Side-Chain Swaps in a Minibinder for Phosphoenolpyruvate–Glycerone Phosphotransferase

The target was phosphoenolpyruvate–glycerone phosphotransferase from Thermoactinomyces intermedius.

Target sequence: MSCVGLVLVSHSEKLVEGLAEFLSQIQKDVPVAIAGGTDDGELGTSPFKIKEAIERVYSDRGVLVLFDIGSAAMSVEMAIEMLGDEKKIRVADAPLVEGAYAAAVEASVRSDLDKVAASAHKARNWRK

Starting minibinder: MSLARLQRILRRARRLRDVYAGDPAGRERAVVEVVASETADDPQYTPEVQAATARVIARFFERYFRQ

This is the structural model for those sequences.
Amino acid sequence: MSCVGLVLVSHSEKLVEGLAEFLSQIQKDVPVAIAGGTDDGELGTSPFKIKEAIERVYSDRGVLVLFDIGSAAMSVEMAIEMLGDEKKIRVADAPLVEGAYAAAVEASVRSDLDKVAASAHKARNWRK
Amino acid sequence: MSLARLQRILRRARRLRDVYAGDPAGRERAVVEVVASETADDPQYTPEVQAATARVIARFFERYFRQ
């Protein structure tokens, strides 16, 4: 019954709010949480928001984290460090929007974390 | 953490690689002090979180700035 949870990370809170809304219309059963901006709502990232987002959607199926640009990766790593080694967390190697869409589709059919991450990764090759 | 603060931490930590060449333990402690000084106004950055931040920075330098 559990799905892989998705965490969407961006320096822009509004960007991930819109993406999460889009995904909710397409795949209603896939847990999605966002972590955008600093704790004060400014442009940047917060490992504390990321950690809370992971916790909110975590299950024994794990969480895939997706982010928009390279400097966000450091905040994602800090959040994972704070959570410890026992949780199933993968960080996607994929564009945020295309990867999140592909991940949501795969998670909706209850695929395991590795398959969800692989589906997100394949989105790197998508053309519109 | 704001992008500007992170960039400042990374610049300071990079200089410590040269200063502490041959002393990895000293370098690690010095990076923790950099993180602590830059996060002194944020109560969410407890000593444990500051240490974790320093470890993440060290891993990123190994991965992306290896010479």
């Amino acid at each position: 019954m559990s799905c892989v949870g998705l965490v969407l990370v961006s320096h822009s809170e509004k960007l991930v709010e819109g993406l999460a809304e889009f995904l909710s219309q397409i795949q209603k059963d896939v847990p999605v949480a966002i972590a955008g901006g600093t704790d004060d709502g400014e442009l940047g990232t917060s490992p504390f928001k990321i950690k809370e987002a992971i916790e909110r959607v975590y299950s024994d199926r794990g969480v895939l984290v997706l982010f928009d640009i390279g400097s966000a990766a450091m905040s994602v790593e800090m959040a994972i460090e704070m959570l410890g080694d026992e949780k199933k967390i993968r960080v996607a190697d994929a564009p945020l929007v295309e990867g999140a869409y592909a991940a949501a589709v795969e998670a909706s059919v209850r695929s395991d974390l590795d398959k969800v991450a692989a589906s997100a990764h394949k989105a790197r090759n998508w053309r519109k | 953490m704001s992008l500007a603060r992170l960039q400042r931490i990374l610049r300071r930590a990079r200089r410590l690689r040269d200063v502490y060449a041959g002393d990895p333990a000293g370098r690690e402690r010095a990076v923790v002090e950099v993180v602590a000084s830059e996060t002194a106004d944020d109560p969410q950055y407890t000593p444990e979180v500051q240490a974790a931040t320093a470890r993440v920075i060290a891993r990123f330098f190994e991965r992306y700035f290896r010479q």

Every structure and outcome below reflects how a prediction model saw the interface, and none was measured in a laboratory.

1. The first variant carried the binder swaps Ala4Lys, Thr53Ile and Phe60Trp, and its predicted binding was stronger. The starting design could not be placed reliably on the target. Now Ile53 rested against the target's Met78, while Trp60 covered target Ala73, Met74 and Glu77 and hydrogen-bonded to that glutamate. Lys4 made no lasting contact. Both third-helix swaps added nonpolar surface suited to methionines, although their separate contributions were unresolved. This variant became the template, the design on which further swaps were made.

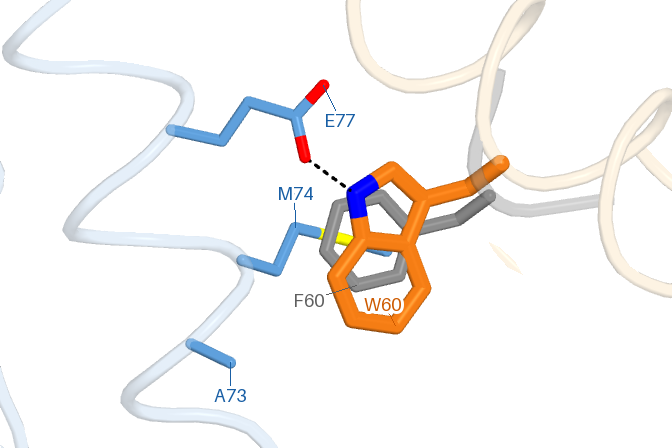
Phe60Trp beside target Ala73, Met74 and Glu77, with the old side chain in gray, the new one in orange and target residues in blue. Here and below, any dashes link polar atoms that lie close in one sampled model; some don't hold up in repeat predictions, and the text doesn't count them.

2. Tyr45Met and Arg63Lys together gave a poorer predicted binder, and the template was kept. Tyr45, in a binder loop, had leaned on the target's Phe48, and Arg63 had formed a salt bridge with target Glu77. The variant had no dependable placement. Lysine preserved the charge, so the cause may have been the loss of the aromatic ring, of arginine's broad guanidinium group, or of both.

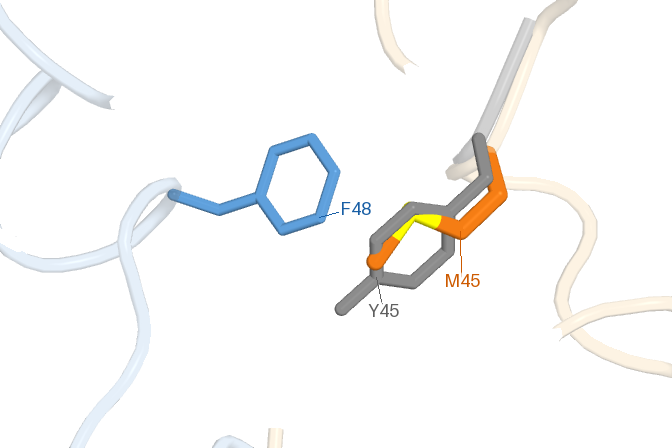
Tyr45Met with target Phe48.

3. With Leu3Asp, computed binding went up, and the variant became the template. Leu3, in the binder's first helix, had grazed the target's Ser71, whereas Asp3 grazed target Gly44. Such faint contacts did not explain the gain, though aspartate may simply have been better suited to a polar, exposed edge.

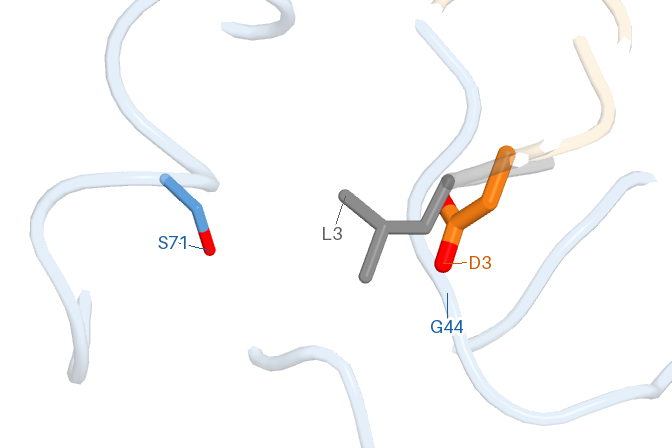
Leu3Asp with target Gly44 and Ser71.

4. The pair Ala52Phe and Arg55His was predicted to diminish binding sharply and was discarded. In the binder's third helix, Ala52 had fitted against the target's Glu81 and Met82, and Arg55 had lain along Glu81 in a salt bridge. The binding position became uncertain. Phenylalanine may have crowded a tight space, and the shorter, mostly neutral histidine was unlikely to sustain the charge pairing.

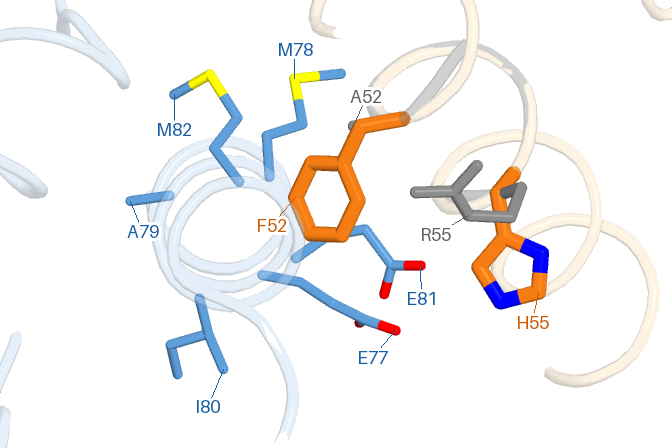
Ala52Phe and Arg55His laid onto the template's pose, with target residues Glu77 through Met82.

5. When Arg55Phe was combined with Arg59His, predicted binding was much weaker, so the template stood. The binder's Arg55 had paired with target Glu81, and Arg59, one turn along the helix, with both Glu77 and Glu81. No reliable arrangement remained, plausibly because this acidic stretch of the target had lost much of the positive charge facing it.

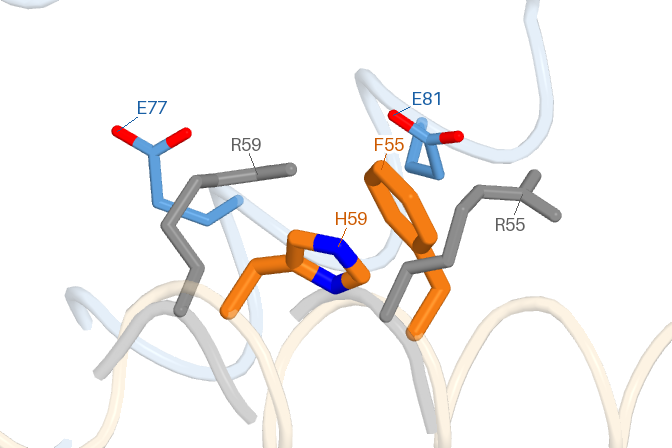
Arg55Phe and Arg59His with target Glu77 and Glu81.

6. Leu10Arg, Gln44Trp and Tyr45Lys made a far poorer predicted binder, which was set aside. The binder's Leu10 had touched target Met74, while its loop residues Gln44 and Tyr45 had met target Phe48. The variant could not be positioned with certainty. Placing charges against nonpolar partners was a likely cost, but the bulky tryptophan could also have contributed.

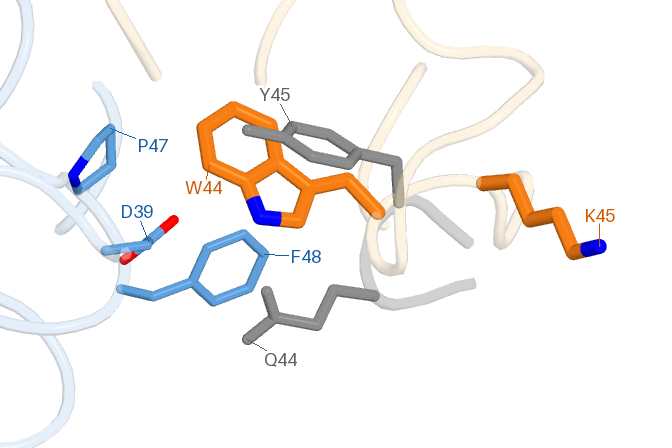
Gln44Trp and Tyr45Lys with target Asp39, Pro47 and Phe48.

7. Gln50Asn with Phe61Leu was predicted to boost binding, and both swaps entered the template. Neither of these third-helix positions touched the target consistently, before or after. The contacts therefore offered no explanation, although an effect on the binder's own packing was possible.

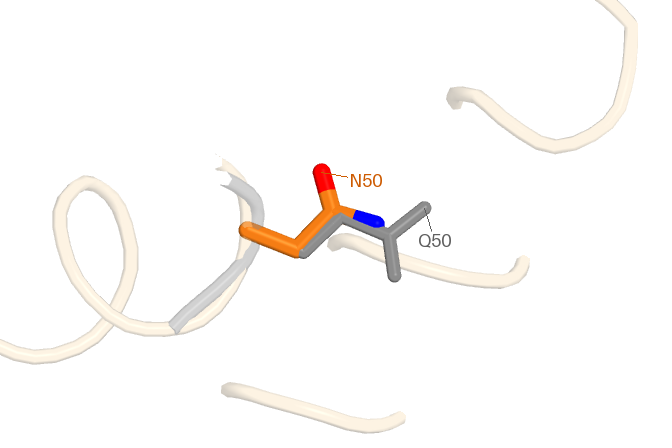
Gln50Asn, with no target residue near enough to be drawn.

8. After Leu16Ala, Ser37Glu and Ala52Pro, computed binding was essentially unchanged, and the template was retained. Binder positions 16 and 37 stayed clear of the target. Pro52 met target Glu81 and Met82 as alanine had, suggesting that its compact ring fitted there. The binder's Met1 gained a backbone hydrogen bond with target Thr45, and its Asp3 bonded to target His11. However, binder Asp42 approached target Asp39, and repulsion between them may have offset those gains.

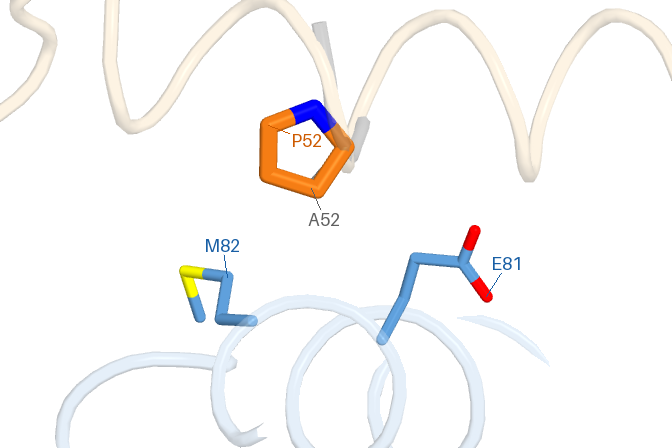
Ala52Pro with target Glu81 and Met82.

9. The swaps Arg55Lys, Val56Leu and Arg59Asn sent computed binding steeply down and were dropped. The binder's Val56 had nestled among target Glu77, Met78 and Glu81, with the neighboring arginines supplying salt bridges. The placement became unreliable. Keeping a positive charge at position 55 was not enough in this combination, perhaps because leucine was too large or asparagine could not replace Arg59.

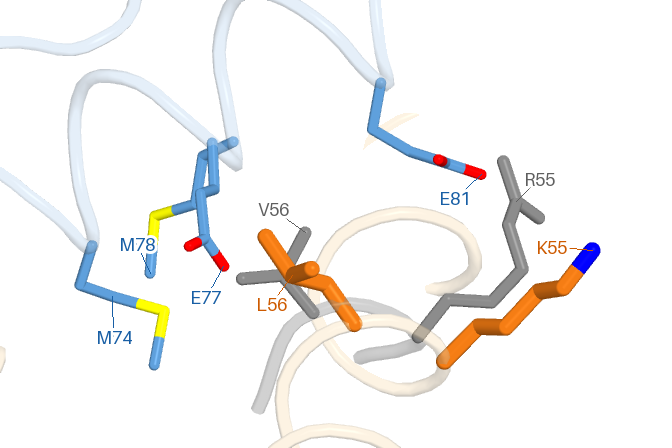
Arg55Lys and Val56Leu with target Met74, Glu77, Met78 and Glu81.

10. Val49Ala and Ile57Val left predicted binding about level, and the template stayed as it was. Both swaps trimmed nonpolar side chains on the binder's third helix. Ala49 kept the target's Phe48 but lost Met82, and Val57 only brushed target Met74 and Met78, where isoleucine had sat firmly on Met78. The hydrogen bonds and the like-charge approach of variant 8 reappeared, so gains and losses may have balanced.

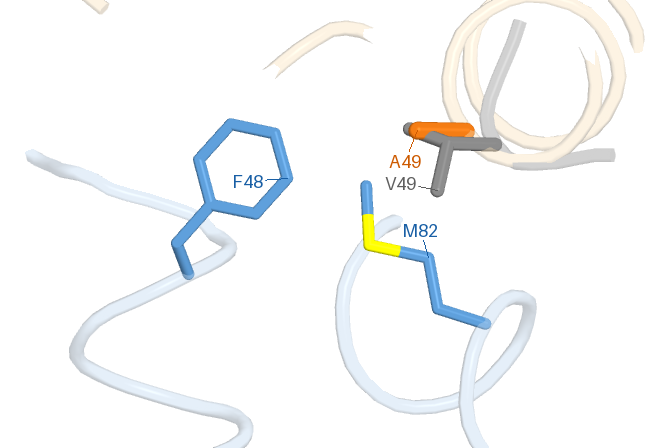
Val49Ala with target Phe48 and Met82.

11. Trp60Phe alone gave a poorer predicted binder, so tryptophan was retained. Phenylalanine still reached the target's Met74 but lost Ala73 and, lacking the indole NH, the hydrogen bond to Glu77. The salt bridge from binder Arg59 to target Glu77 also disappeared. This reversal suggested that Trp60 accounted for at least part of the improvement in variant 1.

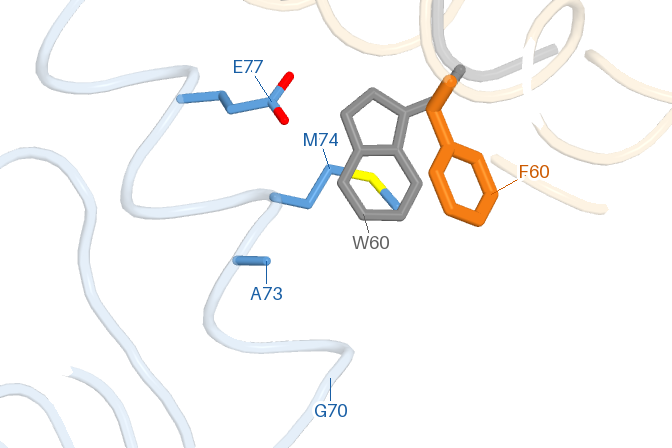
Trp60Phe with target Gly70, Ala73, Met74 and Glu77.

12. With Ala52Pro, Ile57Val and Arg66Pro, predicted binding was stronger, and this variant became the template. Pro52 stayed against the target's Glu81 and Met82, Val57 settled on Met74 in place of Met78, and Pro66, near the binder's end, made no persistent contact. Binder Met1 formed its backbone bond with target Thr45, and binder Asp3 now hydrogen-bonded to target Ser71 as well as His11. The swaps at 52 and 57 had each appeared in a neutral variant, so the gain could not be assigned to any one change.

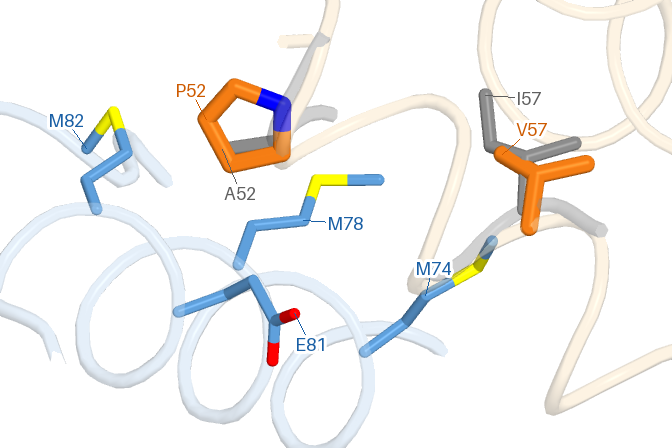
Ala52Pro and Ile57Val with target Met74, Met78, Glu81 and Met82.

13. Met1Thr, Gln44Leu and Ile53Lys were together predicted to diminish binding greatly, and none was kept. The binder's Met1 had bonded to target Thr45, Gln44 had hydrogen-bonded to target Asp39 while touching Phe48, and Ile53 had rested on target Met78. The variant found no dependable position. Threonine could in principle have kept a backbone bond, so the likelier costs were the lost glutamine amide and a charge directed at methionine.

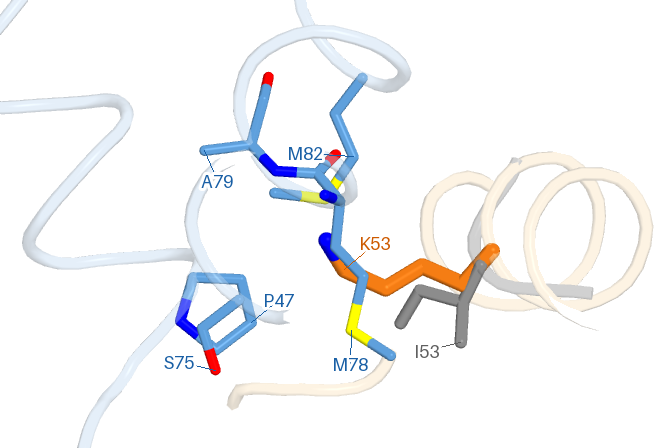
Ile53Lys laid onto the template's pose, with target Pro47, Ser75, Met78, Ala79 and Met82.

14. Under Trp60Val, computed binding went down a long way, and the template held. Valine kept only the target's Met74, giving up Ala73 and Glu77, and binder Val57 also slipped off Met74. The penalty was larger than phenylalanine's had been on the earlier template, suggesting that ring surface mattered in addition to the hydrogen bond.

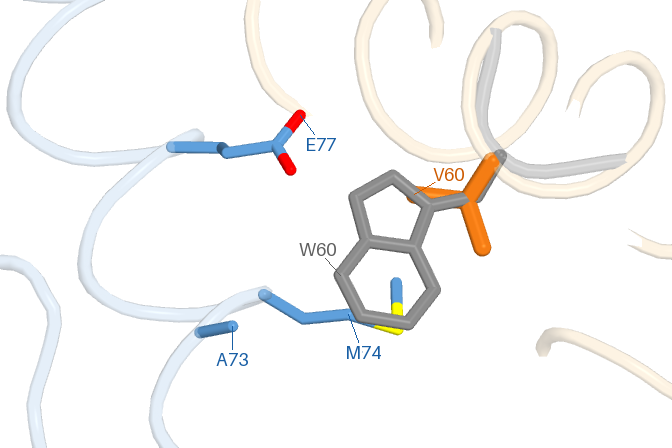
Trp60Val with target Ala73, Met74 and Glu77.

15. Arg63His made predicted binding weaker and was not adopted. Arginine had formed a salt bridge with the target's Glu77, whereas histidine held no contact, probably for want of reach and charge. The effects spread across the binder: Asp3 lost target Ser71, Val57 lost target Met74, and Leu6 shifted from target Met78 to Met74.

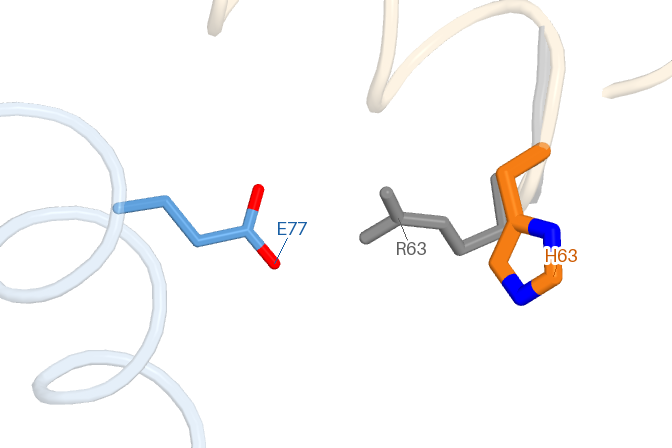
Arg63His with target Glu77.

16. The Trp60Tyr variant was a poorer predicted binder, leaving the template in place. Although tyrosine offered a ring and a hydrogen-bond donor, it touched only the target's Met74 and made no bond to Glu77. Binder Leu6 and Val57 were disturbed as in variant 15. The indole's size and the position of its donor both appeared to matter.

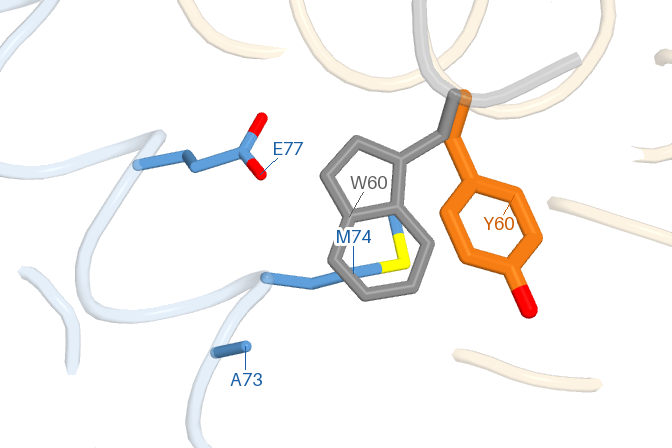
Trp60Tyr with target Ala73, Met74 and Glu77.

17. Arg27Gln and Val49Ala were predicted to boost binding, and the pair was carried forward. Position 27, on the binder's second helix, had no regular target partner with either residue. Ala49 again kept the target's Phe48 and released Met82, but binder Ile53 now took up Met82, while binder Leu6 left target Met78. The smaller alanine may have allowed this repacking, though its neutral showing in variant 10 left the source of the gain uncertain.

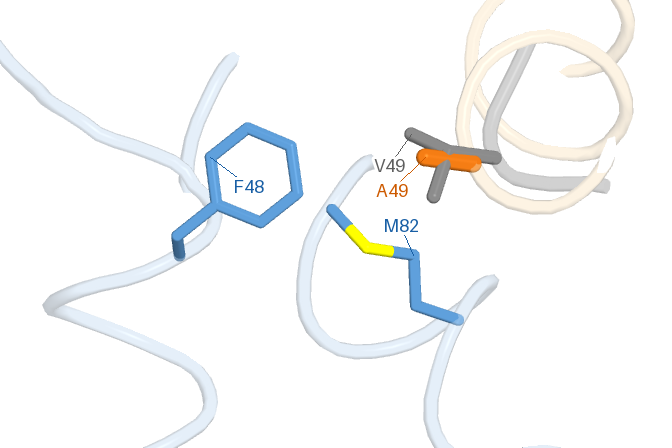
Val49Ala with target Phe48 and Met82.

18. With Leu10Ile and Ala49Gly, computed binding went down sharply, and the swaps were rejected. The binder's Ile10 met target Met74 as leucine had, but Gly49 lost target Phe48 and merely skimmed Met82. Glycine was the likelier cause, since it removed the last side-chain carbon and tends to loosen helices, but an effect of isoleucine's different branching was not excluded.

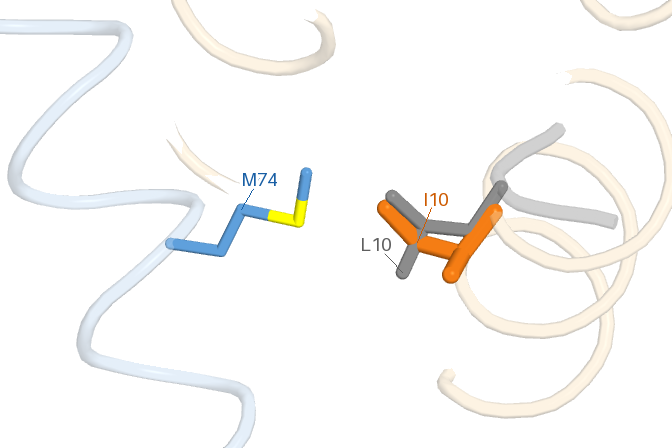
Leu10Ile with target Met74.

Variant 17 was the best design overall, with a confidently modelled interface and far stronger predicted binding than the starting design.

Final minibinder: MSDKRLQRILRRARRLRDVYAGDPAGQERAVVEVVASETADDPQYTPEANAPIARVVARWLERYFPQ

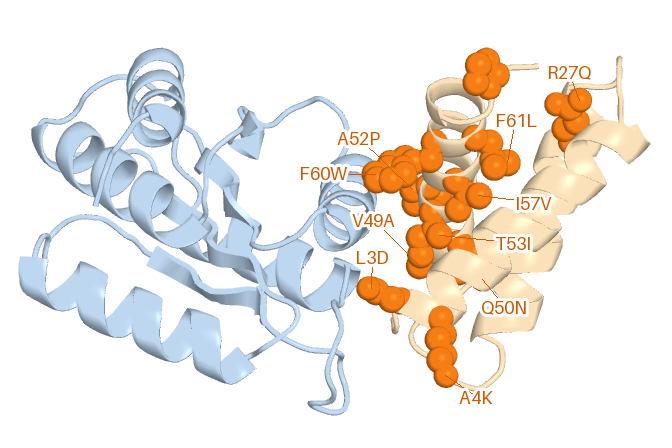
The final complex, with the target in pale blue, the binder in pale orange and side chains that differ from the start as orange spheres.

The predictions favored a binder whose third helix matched both the methionines and the glutamates of one target helix. Nonpolar binder residues Leu10, Ile53, Val56 and Val57 covered target Met74, Met78 and Met82, with compact alanine or proline at binder position 52. Arginines at binder positions 55, 59 and 63 paired with target Glu77 and Glu81. Trp60 had the clearest support, outperforming phenylalanine, tyrosine and valine while combining nonpolar cover with a hydrogen bond to target Glu77.

Around the target's Phe48, the favored design placed Gln44, Tyr45 and a small nonpolar side chain at position 49, while its Asp3 supplied polar contacts to target His11 and Ser71. The predictions disfavored smaller residues at binder position 60 and histidine at 63. On the less certain evidence of combined swaps, they also argued against replacing the other interface arginines, putting charges against the methionines or Phe48, adding bulk at 52 or 56, and using glycine at 49.